# An antibody Fv against ribosomal protein uL23

The starting design is an antibody Fv that sits across an acidic patch of helices and loops on uL23, a protein of the bacterial large ribosomal subunit. All structures and outcomes here are computed predictions, and no binding has been measured.

Target: MKDPRDIIIAPHISERSMMDMEEKGWYTFKVALKSNKTEIKSAIEEIFDVAVEKVTTNRMPGKKRRMGHTQGRTPKWKKARVKLAEGDRIEIFEGV

Starting design: VH: QVQLVQSGAEVKKPGASVKVSCRASGYIFTFLAISWVRQAPGQGLEWMGWIDPKSGETDYSQKLQGRVTMTTDTSTNTVYMELRTLQSDDTAVYYCARTRLLQYGGHYVLRISVWGQGTTVTVSS VL: DVVMTQSPLSLPVTLGQPASISCRSSQSDPDDKGNNGLNWFQQGPGQSPRRLIYKTTYRDSGVPDRFSGSGSGTDFTLKISRVEAEDVGVYYCMQGVNGQATFGGGTKVEIK

Folding the sequences together gives this model.
């Protein structure tokens, strides 16, 4: 298994992801593009010592970038959402 | 991979102090606490206390309160445990162990996950 | 003060047979959001403890599925469905409530 820190790249913070965390206990991360749900679950559990009940993933398209008459894109990335077992929390999303 | 690496064995005389280090790697040091647990020869595990490196908060077992001090150095991801006024019954293997603290209401609940390799402290005259 | 009582103290088992270790706490976990407090550890001869189970039923990463935890309230059980030679060692339960960790006295598992 790869180093968990190579799988979990960064927390993904937006108004929507923060609402999902507070209301539903779902935490959102940017993860390695080639990672799978099993690797993501194990990485989160090892890094934060929490129990993960569910993982969903989405491939995200790059953002369109405009430069006069041409368009480009930022790189693709993978978004992971993880649901923690009741009572478990990840405090990094709480402004640390 | 999460690792806790401890300093080497120590031999001390009664009345002395010992300071054991525990260097953490493989996770973000300030995200989780560190407990110290000791094991006398042929005996079970005895929890000594924990320290939260983010806040510097500590909680010590009642038996050791007043003799133990835990500190951190966040620049080196290291926790220190100092036990003072050593006696022969302090002879033990001392472990650091990564600890998840969850604050619920007015108290903490905790669980322990990854353990260091242990540090043998021998107290003899 | 929490007291954790393990039984049996010594558990000789035959290879391939099941084993069961019991742990009783003097105090229920006050956190009603989930059973957060009970851990099981395995300590092989001359080794550091290794976590097997946390939150009563969750296996730690890399722990074989022949290990399972169960229980609620004050009564908890660790089961090994088919004992293997590498399972020899001392097993400890631990409850982490009221800001303190309390270990059971240990159960020594040996092969007959």
């Amino acid at each position: 298994m790869k180093d968990p820190r190579d799988i979990i790249i960064a927390p993904h913070i937006s108004e929507r992801s923060m609402m999902d965390m507070e209301e539903k206990g779902w935490y959102t991360f940017k993860v390695a593009l080639k990672s799978n749900k099993t690797e993501i679950k194990s990485a989160i559990e090892e890094i934060f010592d929490v129990a993960v009940e569910k993982v969903t993933t989405n491939r995200m398209p790059g953002k369109k970038r405009r430069m006069g008459h041409t368009q480009g894109r930022t790189p693709k990335w993978k978004k992971a959402r993880v649901k923690l077992a009741e009572g478990d929390r990840i405090e990094i999303f709480e402004g640390v | 991979q999460v690792q806790l690496v401890q300093s080497g064995a120590e031999v001390k005389k009664p009345g002395a102090s010992v300071k054991v280090s525990c260097r953490a790697s493989g996770y973000i040091f300030t995200f989780l606490a560190i407990s110290w647990v000791r094991q006398a020869p042929g005996q079970g595990l005895e929890w000594m206390g924990w320290i939260d490196p983010k806040s510097g908060e500590t909680d010590y077992s009642q038996k050791l309160q007043g003799r133990v001090t835990m500190t951190t150095d966040t620049s080196t991801n290291t926790v220190y445990m100092e036990l003072r006024t050593l006696q022969s019954d302090d002879t033990a293997v001392y472990y650091c162990a990564r600890t998840r603290l969850l604050q619920y209401g007015g108290h903490y609940v905790l669980r322990i996950s990854v353990w260091g390799q242990g540090t043998t402290v021998t107290v003899s005259s | 003060d929490v007291v954790m009582t393990q039984s049996p103290l010594s558990l000789p088992v035959t290879l391939g047979q099941p084993a069961s270790i019991s742990c009783r706490s003097s105090q229920s976990d006050p956190d009603d959001k989930g059973n957060n407090g009970l851990n099981w550890f395995q300590q092989g001869p001359g080794q550091s403890p290794r976590r097997l189970i946390y939150k009563t039923t969750y296996r730690d990463s890399g722990v074989p599925d022949r290990f399972s935890g169960s229980g609620s309230g004050t009564d908890f059980t660790l089961k090994i469905s088919r004992v293997e030679a590498e399972d020899v060692g001392v097993y400890y339960c631990m409850q982490g409530v009221n800001g303190q960790a309390t270990f059971g006295g240990g159960t020594k598992v040996e092969i007959k």

Binder residues carry H: or L: for the heavy or light chain and are numbered sequentially along each; unprefixed residues belong to the target.

H:Arg111, L:Arg51 and L:Lys55 form salt bridges around the loop residues Asp49 and Asp88, while H:Arg98 and H:Arg100 hydrogen-bond to target backbone. On one flank H:Phe31 and H:Leu32 cover Phe48; on the other, L:Tyr54 and L:Tyr58 rest against Ala51.

## The heavy-chain loops around Phe48 and Asp49

Round 1 combines H:R100K, H:R111I and L:Y54K. H:Arg100 touches Asp49 and the Arg89 backbone, H:Arg111 pairs with Asp49 and Asp88, and L:Tyr54 meets Ala51. The substitutions severely compromise predicted affinity. No reliable pose emerges, possibly because isoleucine cannot balance the two carboxylates.

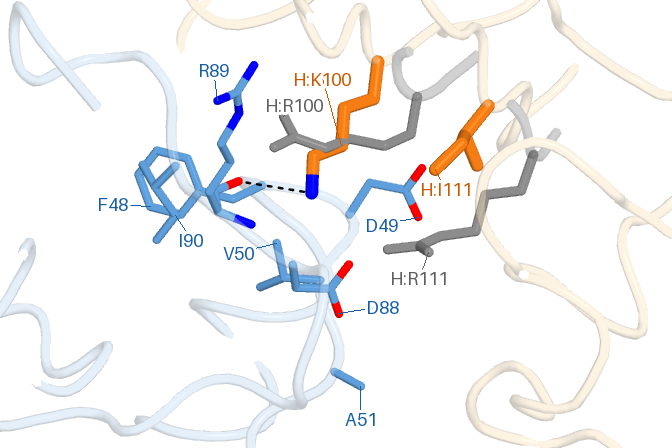
H:R100K and H:R111I are shown near Asp49, Asp88 and Arg89, with old side chains gray, new ones orange and target residues blue. Dashes in these pictures mark polar contacts in a single prediction; some don't hold up in repeat predictions, and the text doesn't count them.

Round 2 pairs H:R100K, beside Asp49 and Arg89, with L:N98P, at a position without steady target contact. This set is predicted to outperform the start and becomes the working design. H:Lys100 keeps the arginine's contacts and adds a hydrogen bond to the Phe48 backbone. Its compact ammonium group may fit better among the carbonyls, although L:Pro98, still off the interface, could contribute indirectly.

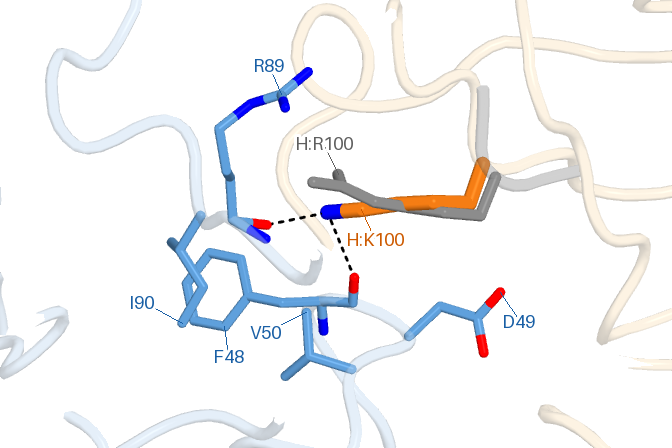
H:R100K is shown with Phe48, Asp49 and Arg89.

Round 3 introduces H:L32T, H:R98I and H:L102D. The leucines contact Phe48 and Arg89 respectively, and H:Arg98 bonds to the backbone of Glu46 and Ile47. Following these changes, the modelled complex shows greatly impaired binding. Its geometry is uncertain, but isoleucine cannot donate the arginine's hydrogen bonds to the helix end, one likely cost.

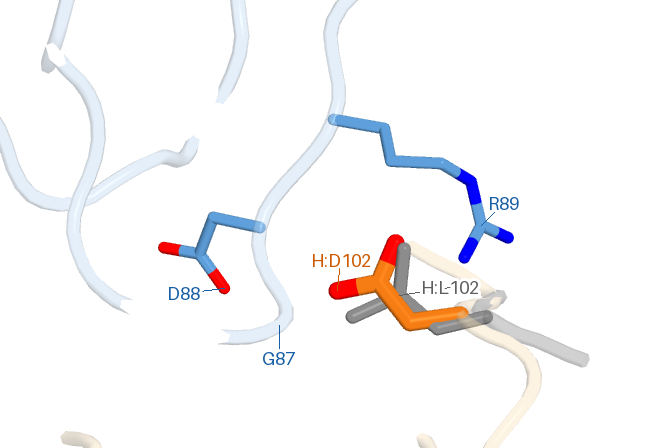
H:L102D is overlaid on the earlier pose near Asp88 and Arg89.

Round 4 makes H:F31S, H:Q103P and L:N35K. H:Phe31 lies against Phe48 and Ile92, H:Gln103 grazes Arg89, and L:Asn35 meets Gly87. The mutant is expected to bind far less avidly than the working design. It has no dependable placement; proline may distort CDR-H3, but the three effects cannot be separated.

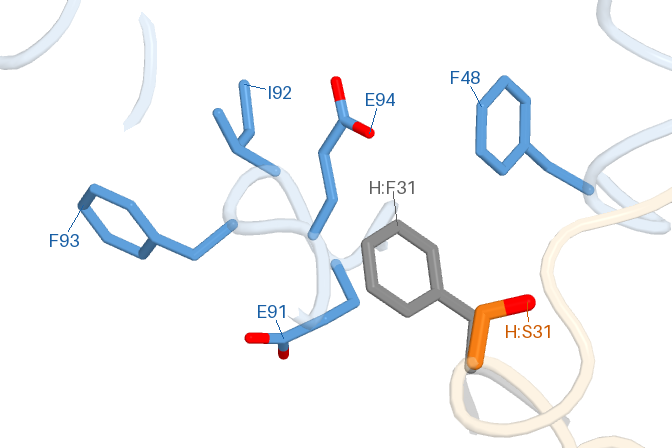
H:F31S is overlaid on the earlier pose beside Phe48 and Ile92.

Round 5 tries H:Y27T, H:L32Y and H:K54N. H:Tyr27 brushes Ile47, H:Leu32 contacts Phe48, and H:Lys54 has no steady partner. With these in place, predicted binding is about the same, and the set is not kept. H:Tyr32 bonds to the Ile47 backbone while H:Phe31 loses Phe48, so gains and losses may cancel.

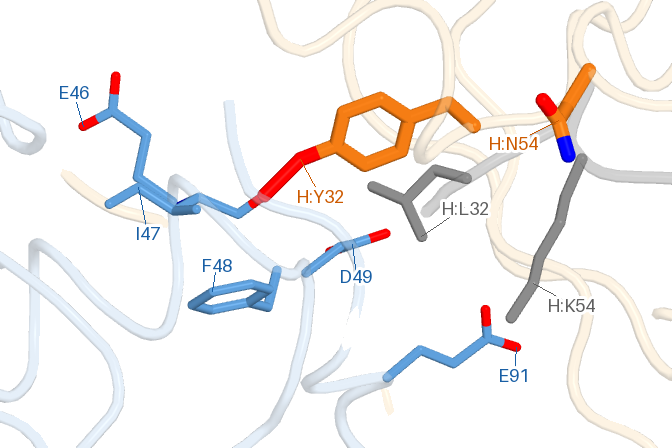
H:L32Y and H:K54N are shown with Ile47, Phe48 and Glu91.

Round 6 combines H:T30L, H:F31I and H:R98I. H:Thr30 makes no lasting contact, H:Phe31 covers Phe48 and Ile92, and H:Arg98 holds the helix backbone. If the binder acquires these changes, the complex is predicted to be much less stable. No clear pose results, and the substitution shared with round 3 casts suspicion on losing H:Arg98.

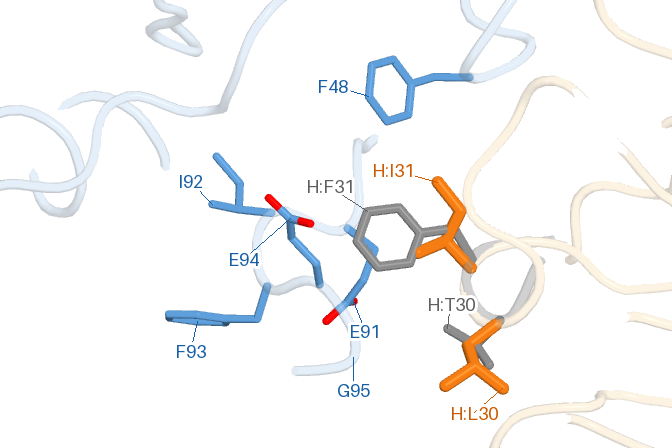
H:F31I and H:T30L are overlaid on the earlier pose near Phe48 and Ile92.

## The acidic pair Asp49 and Asp88

Round 7 makes H:Y27Q, H:R111Y and L:Y58W. H:Arg111 bridges the Asp49 backbone and Asp88 carboxylate, H:Tyr27 grazes Ile47, and L:Tyr58 touches Ala51. The substitutions sharply reduce computed affinity. The contacts are unresolved, but an uncharged ring is probably a poor partner for Asp88.

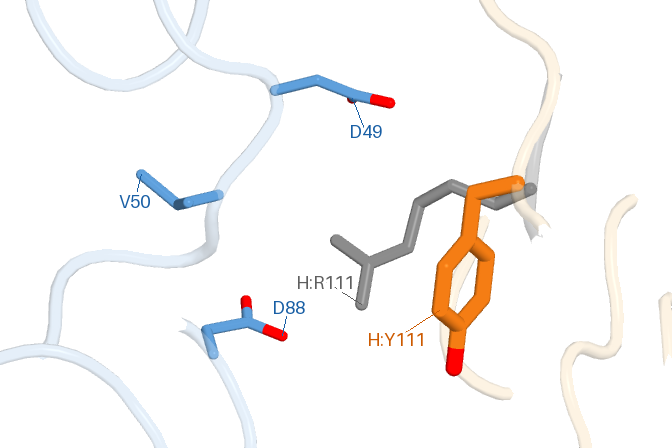
H:R111Y is overlaid on the earlier pose near Asp49 and Asp88.

Round 8 replaces the same bridging arginine through H:R111F and adds L:Y54N, removing a tyrosine that covers Val50 and Ala51 and bonds to the Val50 backbone. In the prediction, this pair underperforms the working design. Both new residues merely skim Asp49. H:Lys100 picks up a salt bridge to Asp88, which may cushion the loss.

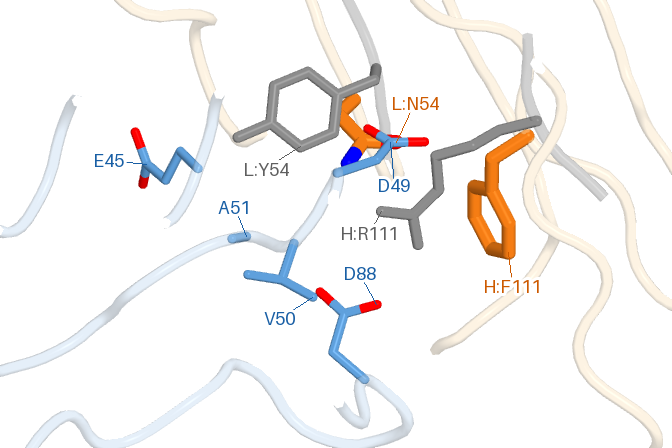
L:Y54N and H:R111F are shown with Asp49, Val50, Ala51 and Asp88.

Round 9 joins H:R111F to H:Q103W and L:N35H, altering the Asp88 bridge, a glancing contact with Arg89 and packing against Gly87. Afterwards the complex shows far poorer modelled binding. No trustworthy arrangement appears, consistent with a need for positive charge at H:111, though the bulkier partner substitutions may also matter.

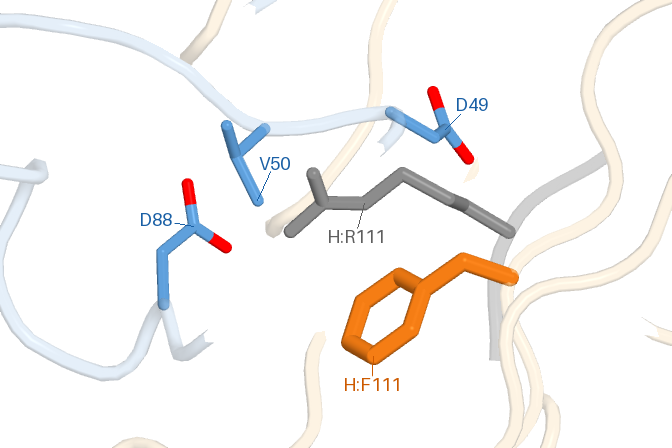
H:R111F is shown with Asp49, Val50 and Asp88.

## The Phe48 flank and neighbouring loops

Round 10 introduces H:F31S, H:L32F and L:K55R. Both heavy-chain residues contact Phe48, while L:Lys55 touches Ala51, pairs with Asp88 and bonds to the Glu86 backbone. The mutant is expected to bind more avidly and becomes the working design. H:Phe32 spans Phe48 and Asp49, L:Arg55 retains the lysine's polar contacts, and H:Lys100 gains a bond to the Asp49 backbone. The new ring may replace the one removed next door, a compensation absent in round 4.

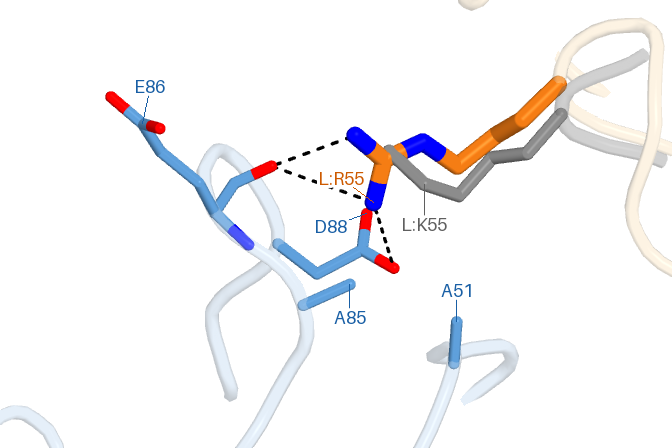
L:K55R is shown with Ala51, Glu86 and Asp88.

Round 11 tries H:F32Y and L:Y54I, changing the rings over Phe48 and Asp49 and over Val50 and Ala51. With both in place, the binder is predicted to bind far worse. H:Tyr32 bonds to the Phe48 backbone but leaves Asp49, and L:Ile54 keeps only Ala51. Losing Val50 may matter, since tyrosine at H:32 is tolerated in round 5, but the contacts hardly explain so large a drop.

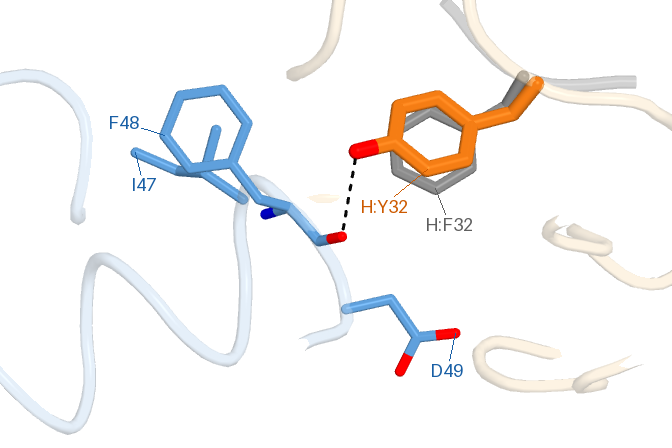
H:F32Y is shown with Ile47, Phe48 and Asp49.

Round 12 combines H:F32V, H:R111E and L:S61G, at residues that respectively cover Phe48, pair with Asp88 and bond to Glu45. Given these substitutions, the computed complex is much less stable. It lacks a credible pose; glutamate probably repels the aspartates, and valine offers less packing surface.

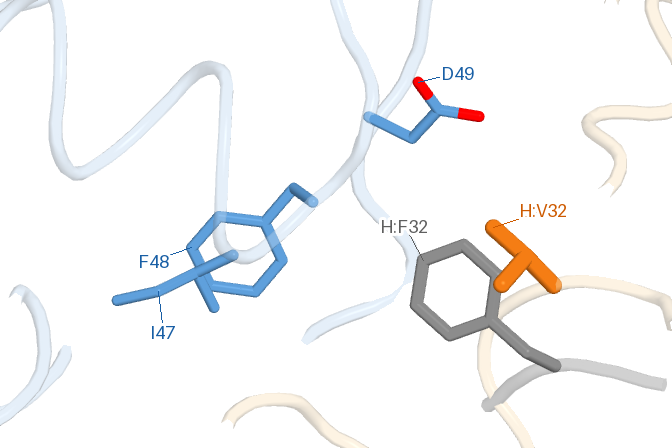
H:F32V is shown beside Ile47, Phe48 and Asp49.

Round 13 makes H:S31T and H:S113D. The first serine brushes Glu91 and Ile92, the second Asp49. The pair greatly weakens predicted affinity. The binder's position is uncertain, but another carboxylate near Asp49 is a plausible cause.

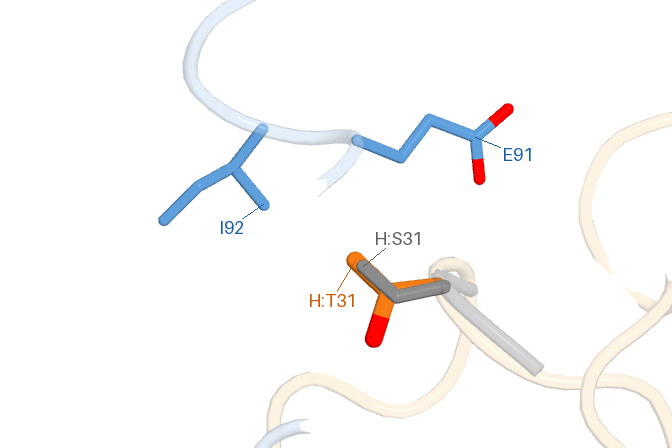
H:S31T is overlaid on the earlier pose near Glu91 and Ile92.

## The rim around Arg5 and Glu45

Round 14 introduces H:G26R, H:S31P and L:S61E. H:Gly26 grazes Arg5 and Ile47, H:Ser31 skims Glu91 and Ile92, and L:Ser61 bonds to Glu45. The set roughly matches the working design in predicted binding and is not retained. H:Arg26 approaches the like-charged Arg5, L:Glu61 bonds to Ser42, and H:Gln1 replaces H:Val2 at Glu46. The rim seems able to trade contacts.

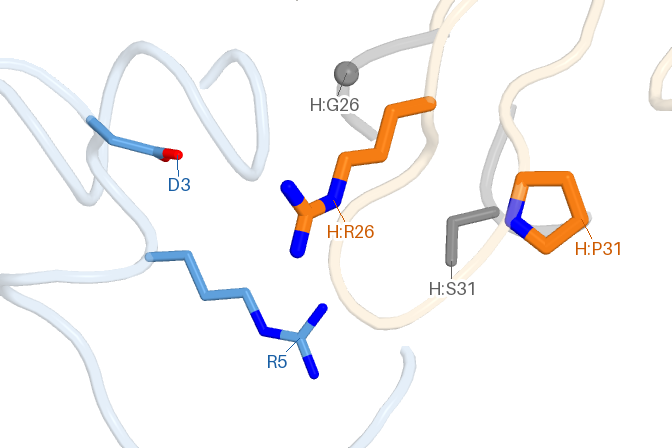
H:G26R and H:S31P are shown with Asp3 and Arg5, the old binder overlaid on the new pose.

Round 15 tries H:Y27K, H:I28Q and L:Y54R. The heavy-chain residues lightly touch Ile47 and Ile92, and L:Tyr54 covers Val50 and Ala51. Following these substitutions, modelled binding is essentially unchanged, so the working design stays. L:Arg54 keeps the Val50 backbone bond and pairs with Glu45, perhaps offset by H:Val2 losing Glu46 and H:Lys100 losing its Asp49 bond.

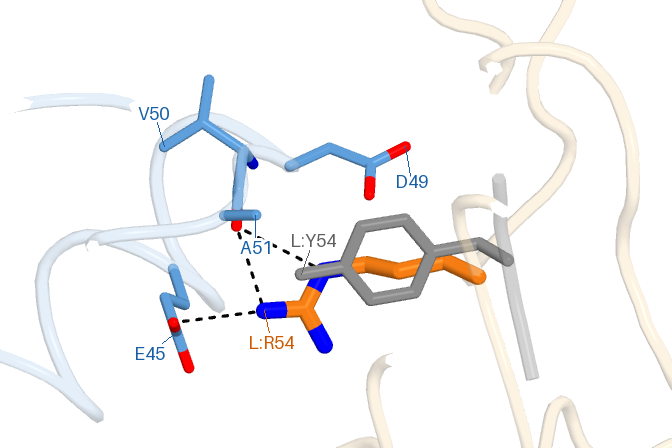
L:Y54R is shown with Glu45, Val50 and Ala51.

Round 16 combines L:D29F, L:Y54M and L:D60T. Neither aspartate has a steady target contact, while the tyrosine lies over Val50 and Ala51. The mutant is expected to bind more avidly than the working design and is kept. L:Met54 preserves the packing without the backbone bond, and L:Tyr58 gains hydrogen bonds to Lys41 and Glu45. Flexible methionine may let that neighbour settle, and shedding two negative charges may suit this acidic surface.

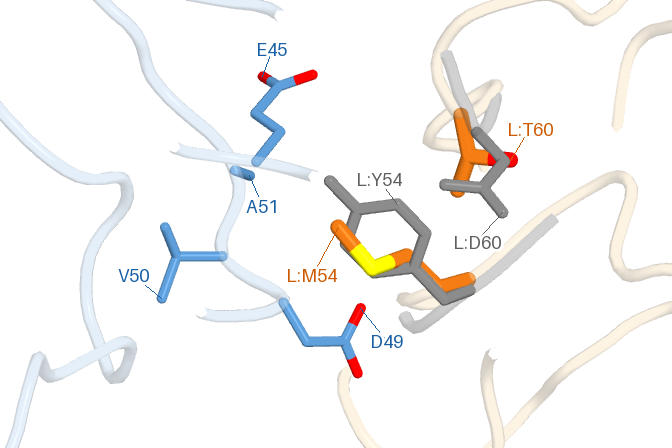
L:Y54M and L:D60T are shown with Glu45, Val50 and Ala51.

## The whole interface

The best design comes from round 16 and carries H:F31S, H:L32F, H:R100K, L:D29F, L:Y54M, L:K55R, L:D60T and L:N98P. It is predicted to bind far better than the start, with moderate confidence in the modelled interface.

Final design: VH: QVQLVQSGAEVKKPGASVKVSCRASGYIFTSFAISWVRQAPGQGLEWMGWIDPKSGETDYSQKLQGRVTMTTDTSTNTVYMELRTLQSDDTAVYYCARTKLLQYGGHYVLRISVWGQGTTVTVSS VL: DVVMTQSPLSLPVTLGQPASISCRSSQSFPDDKGNNGLNWFQQGPGQSPRRLIMRTTYRTSGVPDRFSGSGSGTDFTLKISRVEAEDVGVYYCMQGVPGQATFGGGTKVEIK

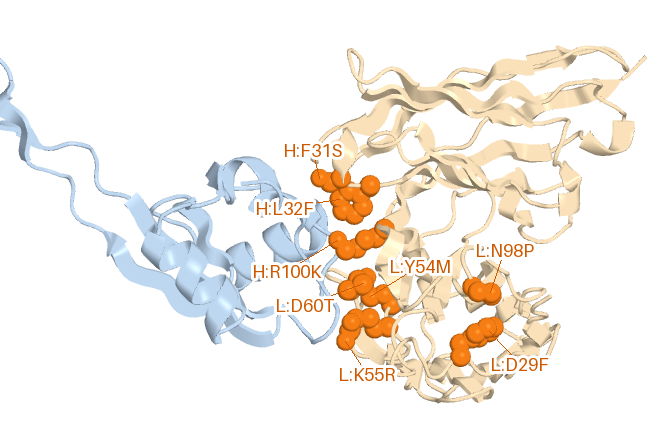
The final complex shows the target in pale blue, the binder in pale orange and side chains changed from the start as orange spheres.

The predictions favor a positively charged centre: H:Arg111 and L:Arg55 at Asp88, L:Arg51 at Asp49, and H:Arg98 and H:Lys100 donating hydrogen bonds to backbone carbonyls. Around it they favor a hydrophobic ring over Phe48, here H:Phe32, a side chain at L:54 that still reaches Val50, and hydrogen bonds to Glu45 from L:Tyr58 and L:Ser61.

Because every round changes several residues, these individual preferences remain inferences. The predictions argue against uncharged replacements for H:Arg98 or H:Arg111, shortening L:54 to asparagine or isoleucine, and placing acidic side chains near Asp49 and Asp88.